Designing an antibody against a Micavibrio DUF736 protein

The starting design was an antibody Fv, a pair of heavy and light variable domains, set against a DUF736 domain-containing protein from unclassified Micavibrio. It lay across strands and adjoining loops of the target, with the light chain making most of the contact.

Target, possibly one domain of the protein: MSIIANMKKQENGSFEGKLKTATLNLHLKLQPIGDAEANDNKPDFRAKIGSFEAGAGWNKISDNQNPYISVQIDAPEFPNPIYANLVQKDDQYILIWSRQN

Starting design: VH: DVQLQESGPSLVKPSQTLSLTCSVTGDSVTSRHWSWIRKFPGNRLEYMGYVTLAGSAFYNPSLKSRISITRDTSKNQYYLDLNSVTTEDTATYYCANNALAYWGQGTLVTVSA VL: DIVLTQSPATLSVTPGNSVSLSCRASQSVSNNLHWYQQKSHESPRLLIKAASTLASGIPSRFSGSGSGTDFTLSINSVETEDFGMYFCQQHTLSGSTFGGGTKLEIK

The predicted pose of the binder on its target:
Amino acid sequence: MSIIANMKKQENGSFEGKLKTATLNLHLKLQPIGDAEANDNKPDFRAKIGSFEAGAGWNKISDNQNPYISVQIDAPEFPNPIYANLVQKDDQYILIWSRQN
Amino acid sequence: DVQLQESGPSLVKPSQTLSLTCSVTGDSVTSRHWSWIRKFPGNRLEYMGYVTLAGSAFYNPSLKSRISITRDTSKNQYYLDLNSVTTEDTATYYCANNALAYWGQGTLVTVSA
Amino acid sequence: DIVLTQSPATLSVTPGNSVSLSCRASQSVSNNLHWYQQKSHESPRLLIKAASTLASGIPSRFSGSGSGTDFTLSINSVETEDFGMYFCQQHTLSGSTFGGGTKLEIK
């Protein structure tokens, strides 16, 4: 499991930071969705890389009762989708990646 | 089963620190996350923060750096410290588990000169 | 902060009738929305967790529905013991907030 971003929570409820991996150095934004339409499968966040709509995020609660955001992003240049969890550690928000198999 | 009881002063002067204790019985303070909530005059509830079962704490940003939530595992208690209080901090203070299924009876704290 | 807006502020009802209380979130919270009852001089009591799951010991005349931003607490055949304040609450990574409450009173 690897930390791939340090994110900051903004006043408008978005989370922003730099997605940094071995080859990536990109601006990632999780933008909250506030539509009135209810939908069981609707994400809670849009995930953007720069201006690119890269994916989505969902509010989750872990078995230990810790809230987190499940993030899925993909792009044509990615060999596979990136699955990561945004969690709070002390007063910081970190995006933690693990290989999905 | 699980019971929570708040204790502490009912009157605090402005600029002082409000300190409250929650005594937990029927469960260990290390077994759950534990929260503080307050209810202002006019029926507005505010979630103040919680301490984790590992001893870390998370706070409502509106309370900035003037809140501290700690625990004492040997006494099976957890605590609220709220610094630099004003009359706006007058409220009924509740301790609860973080799922908010078990609540103390609440304690009214008045901040007045 | 995620703002929860409850409506109406006050709801007058004759016992035996059914009512619905609304909670709307400023951002999507999935099903992370909970309902509480508070009667005069009592502590809040958990009614519904996770939008629709009835809490232990709560009568089946209470039910919850919704997801995302719009949530409803329904009370089928209101009883005299049901009068009091009702609050919604959300708890996500964005923080934890309560709605302003709905007062359920006798008509």
């Amino acid at each position: 499991m690897s930390i791939i971003a340090n994110m900051k929570k903004q006043e408008n409820g978005s989370f922003e930071g730099k997605l940094k991996t071995a080859t990536l150095n990109l601006h990632l934004k999780l933008q909250p969705i506030g539509d009135a339409e209810a939908n069981d499968n609707k994400p809670d966040f849009r995930a953007k890389i720069g201006s690119f709509e890269a994916g989505a995020g969902w509010n989750k609660i872990s078995d230990n009762q810790n809230p987190y955001i499940s993030v899925q992003i993909d792009a044509p240049e990615f060999p596979n989708p990136i699955y990561a969890n945004l969690v709070q550690k002390d007063d910081q928000y970190i995006l933690i990646w693990s290989r999905q198999n | 089963d699980v019971q929570l009881q708040e204790s502490g002063p009912s009157l605090v002067k402005p600029s002082q620190t409000l300190s409250l204790t929650c005594s937990v019985t029927g469960d260990s303070v290390t077994s759950r996350h534990w929260s503080w909530i307050r209810k202002f005059p006019g029926n507005r509830l505010e979630y103040m923060g919680y301490v984790t079962l590992a001893g870390s704490a998370f706070y409502n940003p509106s309370l900035k750096s003037r809140i501290s939530i700690t625990r004492d595992t040997s006494k099976n208690q957890y605590y609220l410290d709220l610094n630099s209080v004003t009359t706006e901090d007058t409220a009924t203070y509740y301790c609860a588990n973080n799922a908010l299924a078990y609540w103390g009876q609440g304690t009214l704290v008045t901040v007045s000169a | 902060d995620i703002v929860l807006t409850q409506s109406p502020a006050t709801l007058s009802v004759t016992p035996g009738n059914s009512v619905s209380l609304s909670c709307r979130a400023s951002q999507s919270v999935s099903n992370n929305l909970h309902w509480y009852q508070q009667k005069s001089h009592e502590s809040p009591r958990l009614l519904i967790k996770a939008a629709s799951t009835l809490a232990s010991g709560i009568p089946s005349r209470f039910s919850g529905s919704g997801s995302g931003t719009d949530f409803t607490l329904s009370i089928n055949s209101v009883e005299t013991e049901d009068f009091g304040m009702y609050f919604c609450q959300q708890h996500t990574l964005s923080g934890s907030t309560f709605g302003g409450g709905t007062k359920l009173e006798i008509k």

Numbering here is sequential along each chain and follows no antibody scheme. In CDR-L1, light Ser28 and Ser30 hydrogen-bonded to target Asp44, while in CDR-L3, light Leu93 sat among hydrophobic target residues. Heavy His33 met target Asn64, Gln65 and Asn66, and heavy Phe58 rested against target Gln88. All structures and outcomes came from computed predictions, and none was measured.

Trial 1 made heavy Y50F + light S30A. Heavy Tyr50 had grazed target Asn66 and Pro67, and light Ser30 had bonded to target Asp44 through both backbone and side chain. Computed binding went down sharply, and the antibody could no longer be placed reliably. Losing the serine's bond to the carboxylate was a plausible cause, but each edit removed a hydroxyl and neither was tested alone.

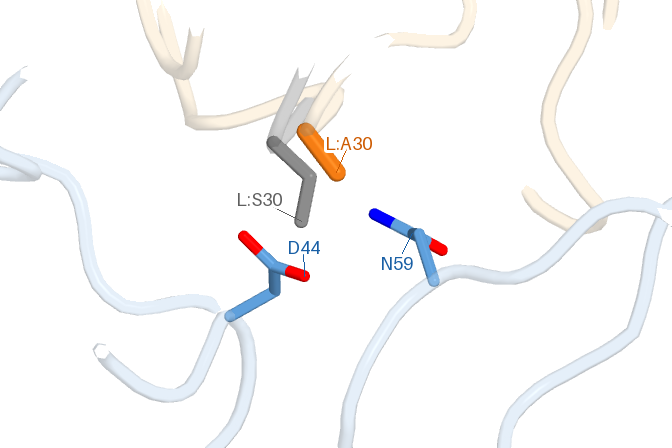
Light S30A is shown near target Asp44 and Asn59, with the old side chain gray, the new one orange and the target residues blue. The close-ups each come from a single predicted structure, whose polar contacts are dashed; a bond that most other predictions lack is treated as absent in the text.

Trial 2 made light T92Y, replacing a threonine that lay against target Asn59. The variant was expected to be a far weaker binder than the starting design, still the running best. No dependable arrangement emerged, perhaps because the ring needed more room than the site offered.

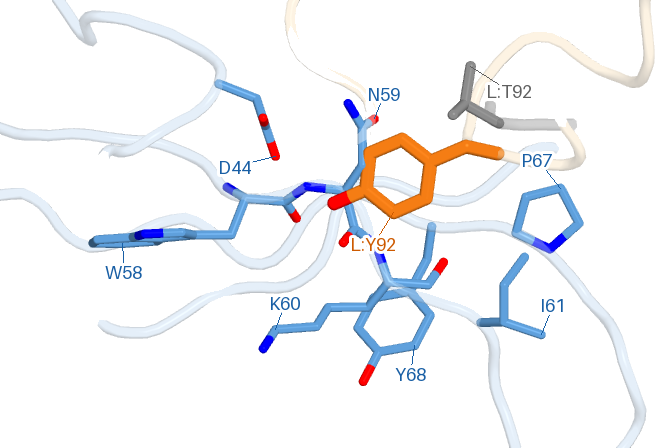
Light T92Y is laid onto the earlier design's pose, near target Trp58, Asn59, Ile61 and Pro67.

Trial 3 made light L93I. The leucine had nestled among target Phe15, Pro67, Tyr68, Ile69, Leu86 and Tyr93. Computed binding fell steeply, leaving the antibody's position uncertain. Isoleucine is just as large but branches nearer the backbone, which suggested that this pocket was sensitive to shape.

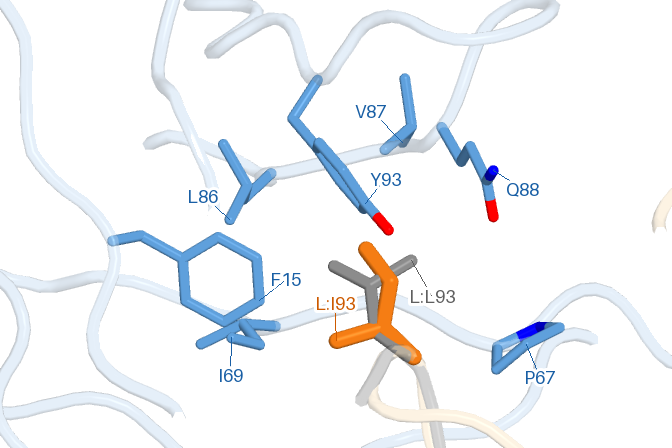
Light L93I is shown among target Phe15, Pro67, Ile69, Leu86 and Tyr93.

Trial 4, light T92N, returned to the threonine beside target Asn59. A much weaker binder was predicted, with no trustworthy placement. Since asparagine is close to threonine in size, bulk alone could not explain both results here. Threonine's branched shape may have supported the loop.

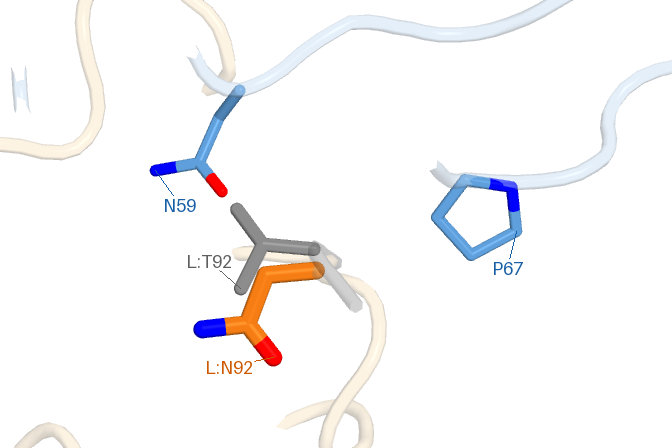
Light T92N is laid onto the earlier design's pose, beside target Asn59 and Pro67.

Trial 5 made light S96T, at a CDR-L3 serine with no consistent target contact. Computed binding went up, and this variant became the running best. The threonine made no lasting contact either, so the contacts did not explain the gain.

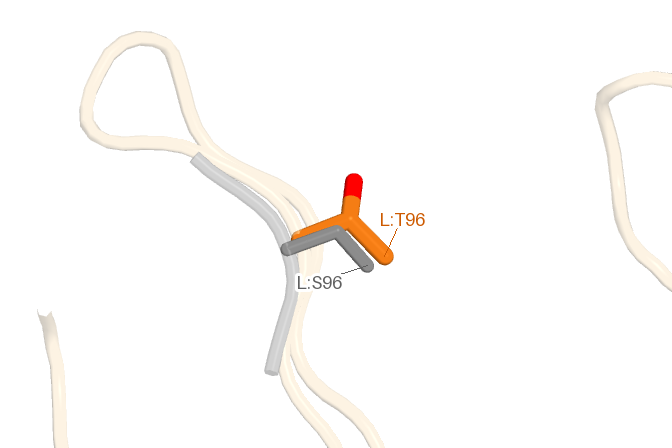
Light S96T is shown with no target residue near enough to draw.

Trial 6 made heavy H33N. In the running best, this CDR-H1 histidine lay against target Asn66 and hydrogen-bonded to it. The variant was expected to be a stronger binder, and the edit was kept. The asparagine bonded to both target Asn66 and the backbone of target Asn64, while heavy Leu53 gained contact with target Asn64 and heavy Ala99 with target Gln65. A compact amide, able to donate and accept hydrogen bonds, may have let the heavy chain settle closer to this polar turn.

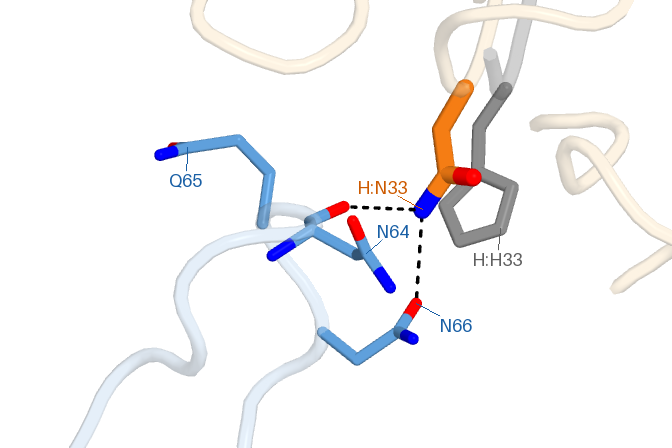
Heavy H33N is shown beside target Asn64, Gln65 and Asn66.

Trial 7 made heavy A101D + light H91F. The alanine had no regular target partner, while the histidine touched target Ile61 and Pro67. Computed binding rose, and both edits joined the running best. Light Phe91 kept those contacts and added target Gln65, whereas heavy Asp101 did not engage the target. A nonpolar ring plausibly suited the isoleucine and proline better, though the gain could not be assigned to either edit alone.

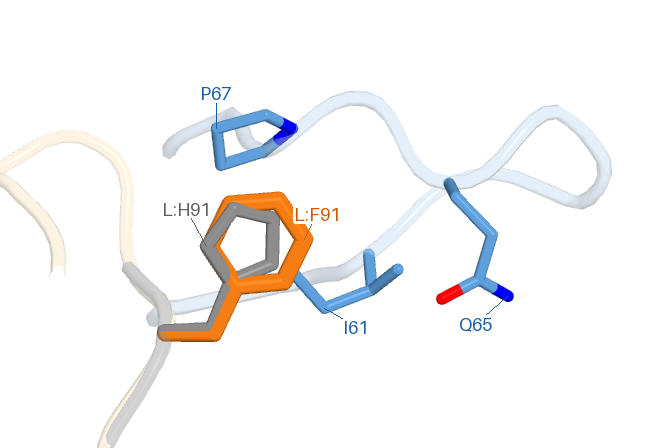
Light H91F is shown against target Ile61, Gln65 and Pro67.

Trial 8 made heavy L53S, at the CDR-H2 leucine touching target Asn64. Computed binding was about the same, and the leucine stayed. The serine lost that contact, and heavy Asn33 lost its bond to the target Asn64 backbone, so neither interaction seemed essential.

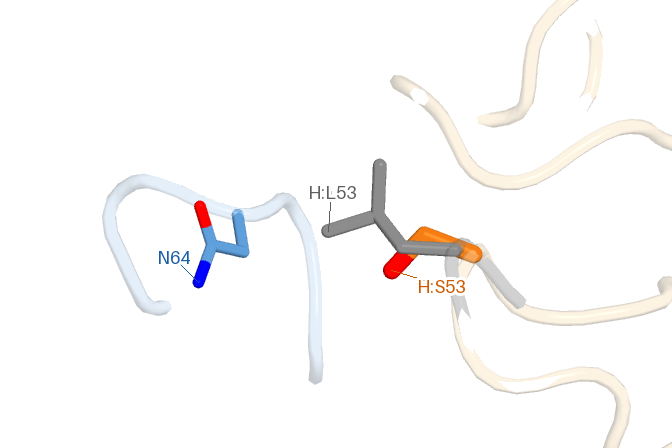
Heavy L53S is shown next to target Asn64.

Trial 9 made light S94K, where the serine's backbone had bonded to target Lys9. The prediction was for a far weaker binder. The lysine reached target Gly13, Phe15 and Phe45 and bonded to the Gly13 backbone, while light Gln27 gained a bond to the backbone of target Asn12. These additions may have been outweighed by losing the bond to target Lys9 and bringing another positive charge near it.

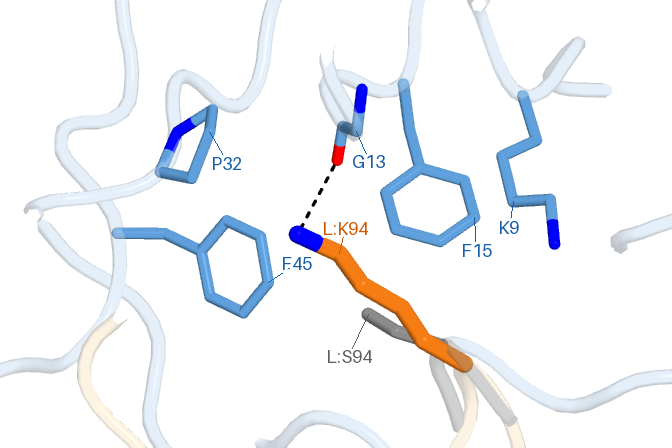
Light S94K is shown among target Lys9, Gly13, Phe15 and Phe45.

Trial 10 made heavy A54S, at a CDR-H2 alanine without a stable target contact. Computed binding held level, and the edit was not kept. The added hydroxyl found no target partner, which probably explained the indifference.

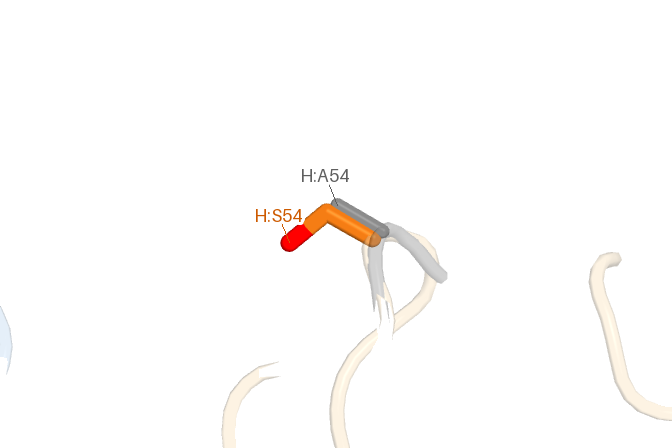
Heavy A54S is shown with no target residue within drawing range.

Trial 11, light S94P, again replaced the serine whose backbone bonded to target Lys9. Computed binding dropped far below that of the running best. Proline only brushed target Lys9, Phe15 and Asn59, and its ring restricts the backbone and removes the amide hydrogen. Both replacements here had lost the backbone bond, suggesting that it mattered.

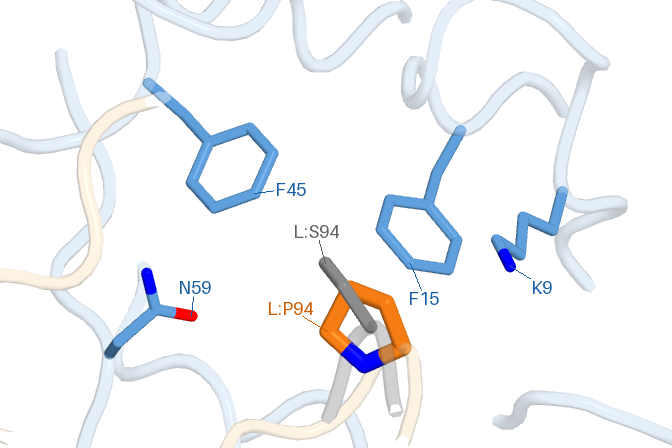
Light S94P is shown near target Lys9, Phe15, Phe45 and Asn59.

Trial 12 made heavy L53T + light L93V. Heavy Leu53 had touched target Asn64, and light Leu93 had filled its hydrophobic pocket, which by now included target Val87. The pair was expected to give a weaker binder. The threonine lost its contact, and the valine stayed in the pocket but fell short of target Leu86 and Val87. Because serine had been tolerated at heavy position 53, the underfilled pocket was the likelier cause.

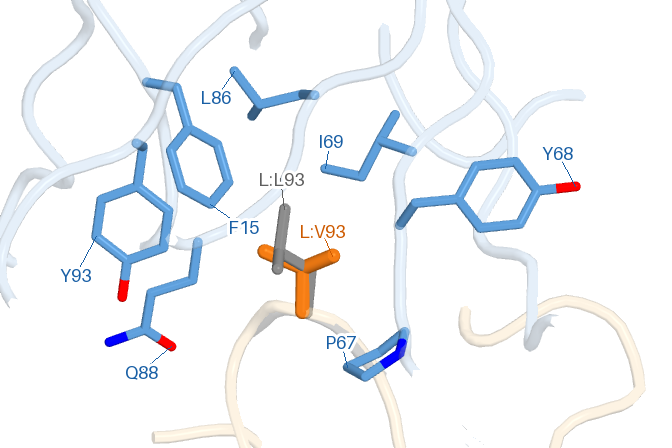
Light L93V is shown among target Phe15, Pro67, Tyr68, Ile69, Leu86 and Tyr93.

Trial 13 made heavy S31N + heavy N98G. The serine had no persistent target contact, while the CDR-H3 asparagine bonded to the backbone of target Gln65. There was little change in computed binding, and the running best stood. Neither new residue engaged the target, so the lost bond appeared dispensable, unless the edits offset each other.

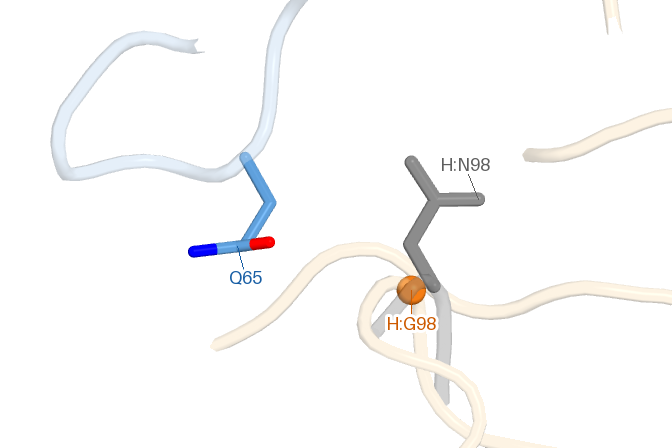
Heavy N98G is shown beside target Gln65.

Trial 14 made heavy F58Y, adding a hydroxyl to the ring against target Gln88. Predicted binding was essentially unchanged, so phenylalanine remained. The tyrosine kept that contact, reached target Asp90 and bonded to its backbone. Such a bond may only have repaid the cost of displacing water.

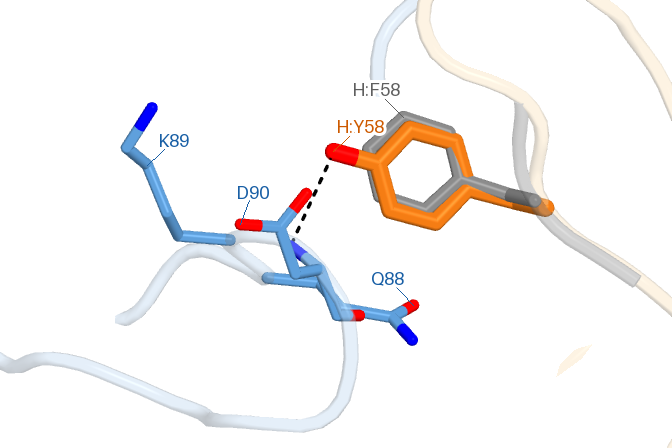
Heavy F58Y is shown with target Gln88, Lys89 and Asp90.

Trial 15 made heavy L53G + light L93P, replacing the leucines at target Asn64 and in the hydrophobic pocket, respectively. Computed binding went down heavily, and the complex had no reliable arrangement. Proline probably could not fill the pocket and may have distorted CDR-L3, although the glycine could also have contributed.

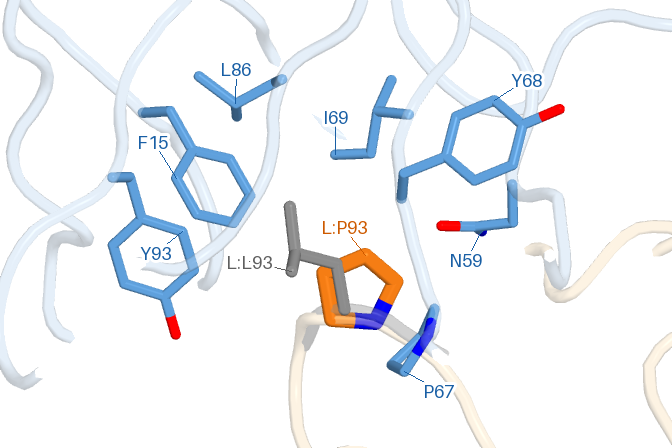
Light L93P is shown near target Phe15, Pro67, Ile69, Leu86 and Tyr93.

Trial 16 made light S30N + light N32D. The serine had bonded to target Asp44, and the asparagine to the backbone of target Asn59. This variant was expected to be a much weaker binder. Light Asn30 kept the backbone bond to target Asp44 and gained a bond to the target Asn59 backbone, but the side-chain bond to Asp44 was gone. Light Asp32 merely skimmed target Asn59, Lys60 and Ile61. Charged aspartate cannot donate a hydrogen bond as asparagine does, so either edit could have been costly.

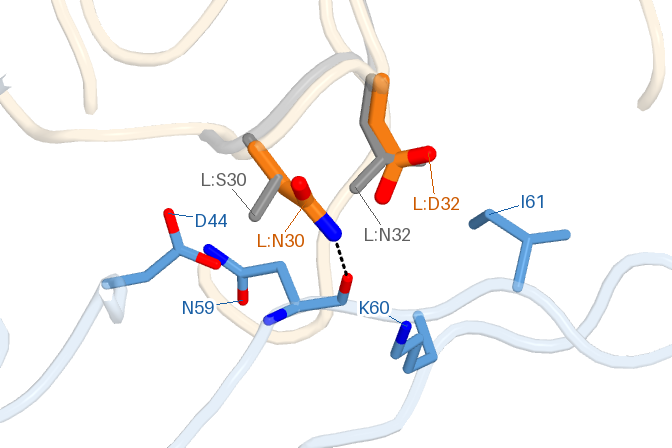
Light S30N + light N32D are shown with target Asp44, Asn59, Lys60 and Ile61.

The best design overall came from trial 7 and carried heavy H33N + heavy A101D + light H91F + light S96T. It was expected to be a far stronger binder than the start. Its confidently modelled interface also included a salt bridge from heavy Lys64 to target Asp91.

Final design: VH: DVQLQESGPSLVKPSQTLSLTCSVTGDSVTSRNWSWIRKFPGNRLEYMGYVTLAGSAFYNPSLKSRISITRDTSKNQYYLDLNSVTTEDTATYYCANNALDYWGQGTLVTVSA VL: DIVLTQSPATLSVTPGNSVSLSCRASQSVSNNLHWYQQKSHESPRLLIKAASTLASGIPSRFSGSGSGTDFTLSINSVETEDFGMYFCQQFTLSGTTFGGGTKLEIK

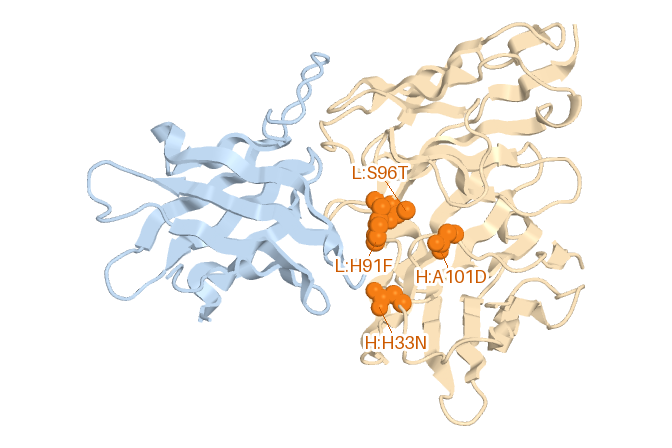
The whole final complex is shown with the target pale blue, the binder pale orange and the side chains that differ from the start as orange spheres.

Against this target, the predictions favored leucine at light position 93, filling the pocket around target Phe15, Ile69 and Leu86, flanked by light Thr92 and Ser94. They also favored keeping small, neutral hydrogen-bond donors in CDR-L1, with light Ser30 facing target Asp44 and light Asn32 facing the target Asn59 backbone, although these were only changed in paired edits. A compact amide at heavy position 33 suited the turn from target Asn64 to Asn66. The nonpolar ring of light Phe91 was favored together with heavy Asp101, and light Thr96 helped without a steady contact.

Heavy positions 31, 53, 54, 58 and 98 tolerated some change but offered no gain. The predictions argued against shortening or rebranching light Leu93, putting tyrosine or asparagine at light 92, putting lysine or proline at light 94, and giving up the CDR-L1 hydrogen bonds, even in exchange for new contacts.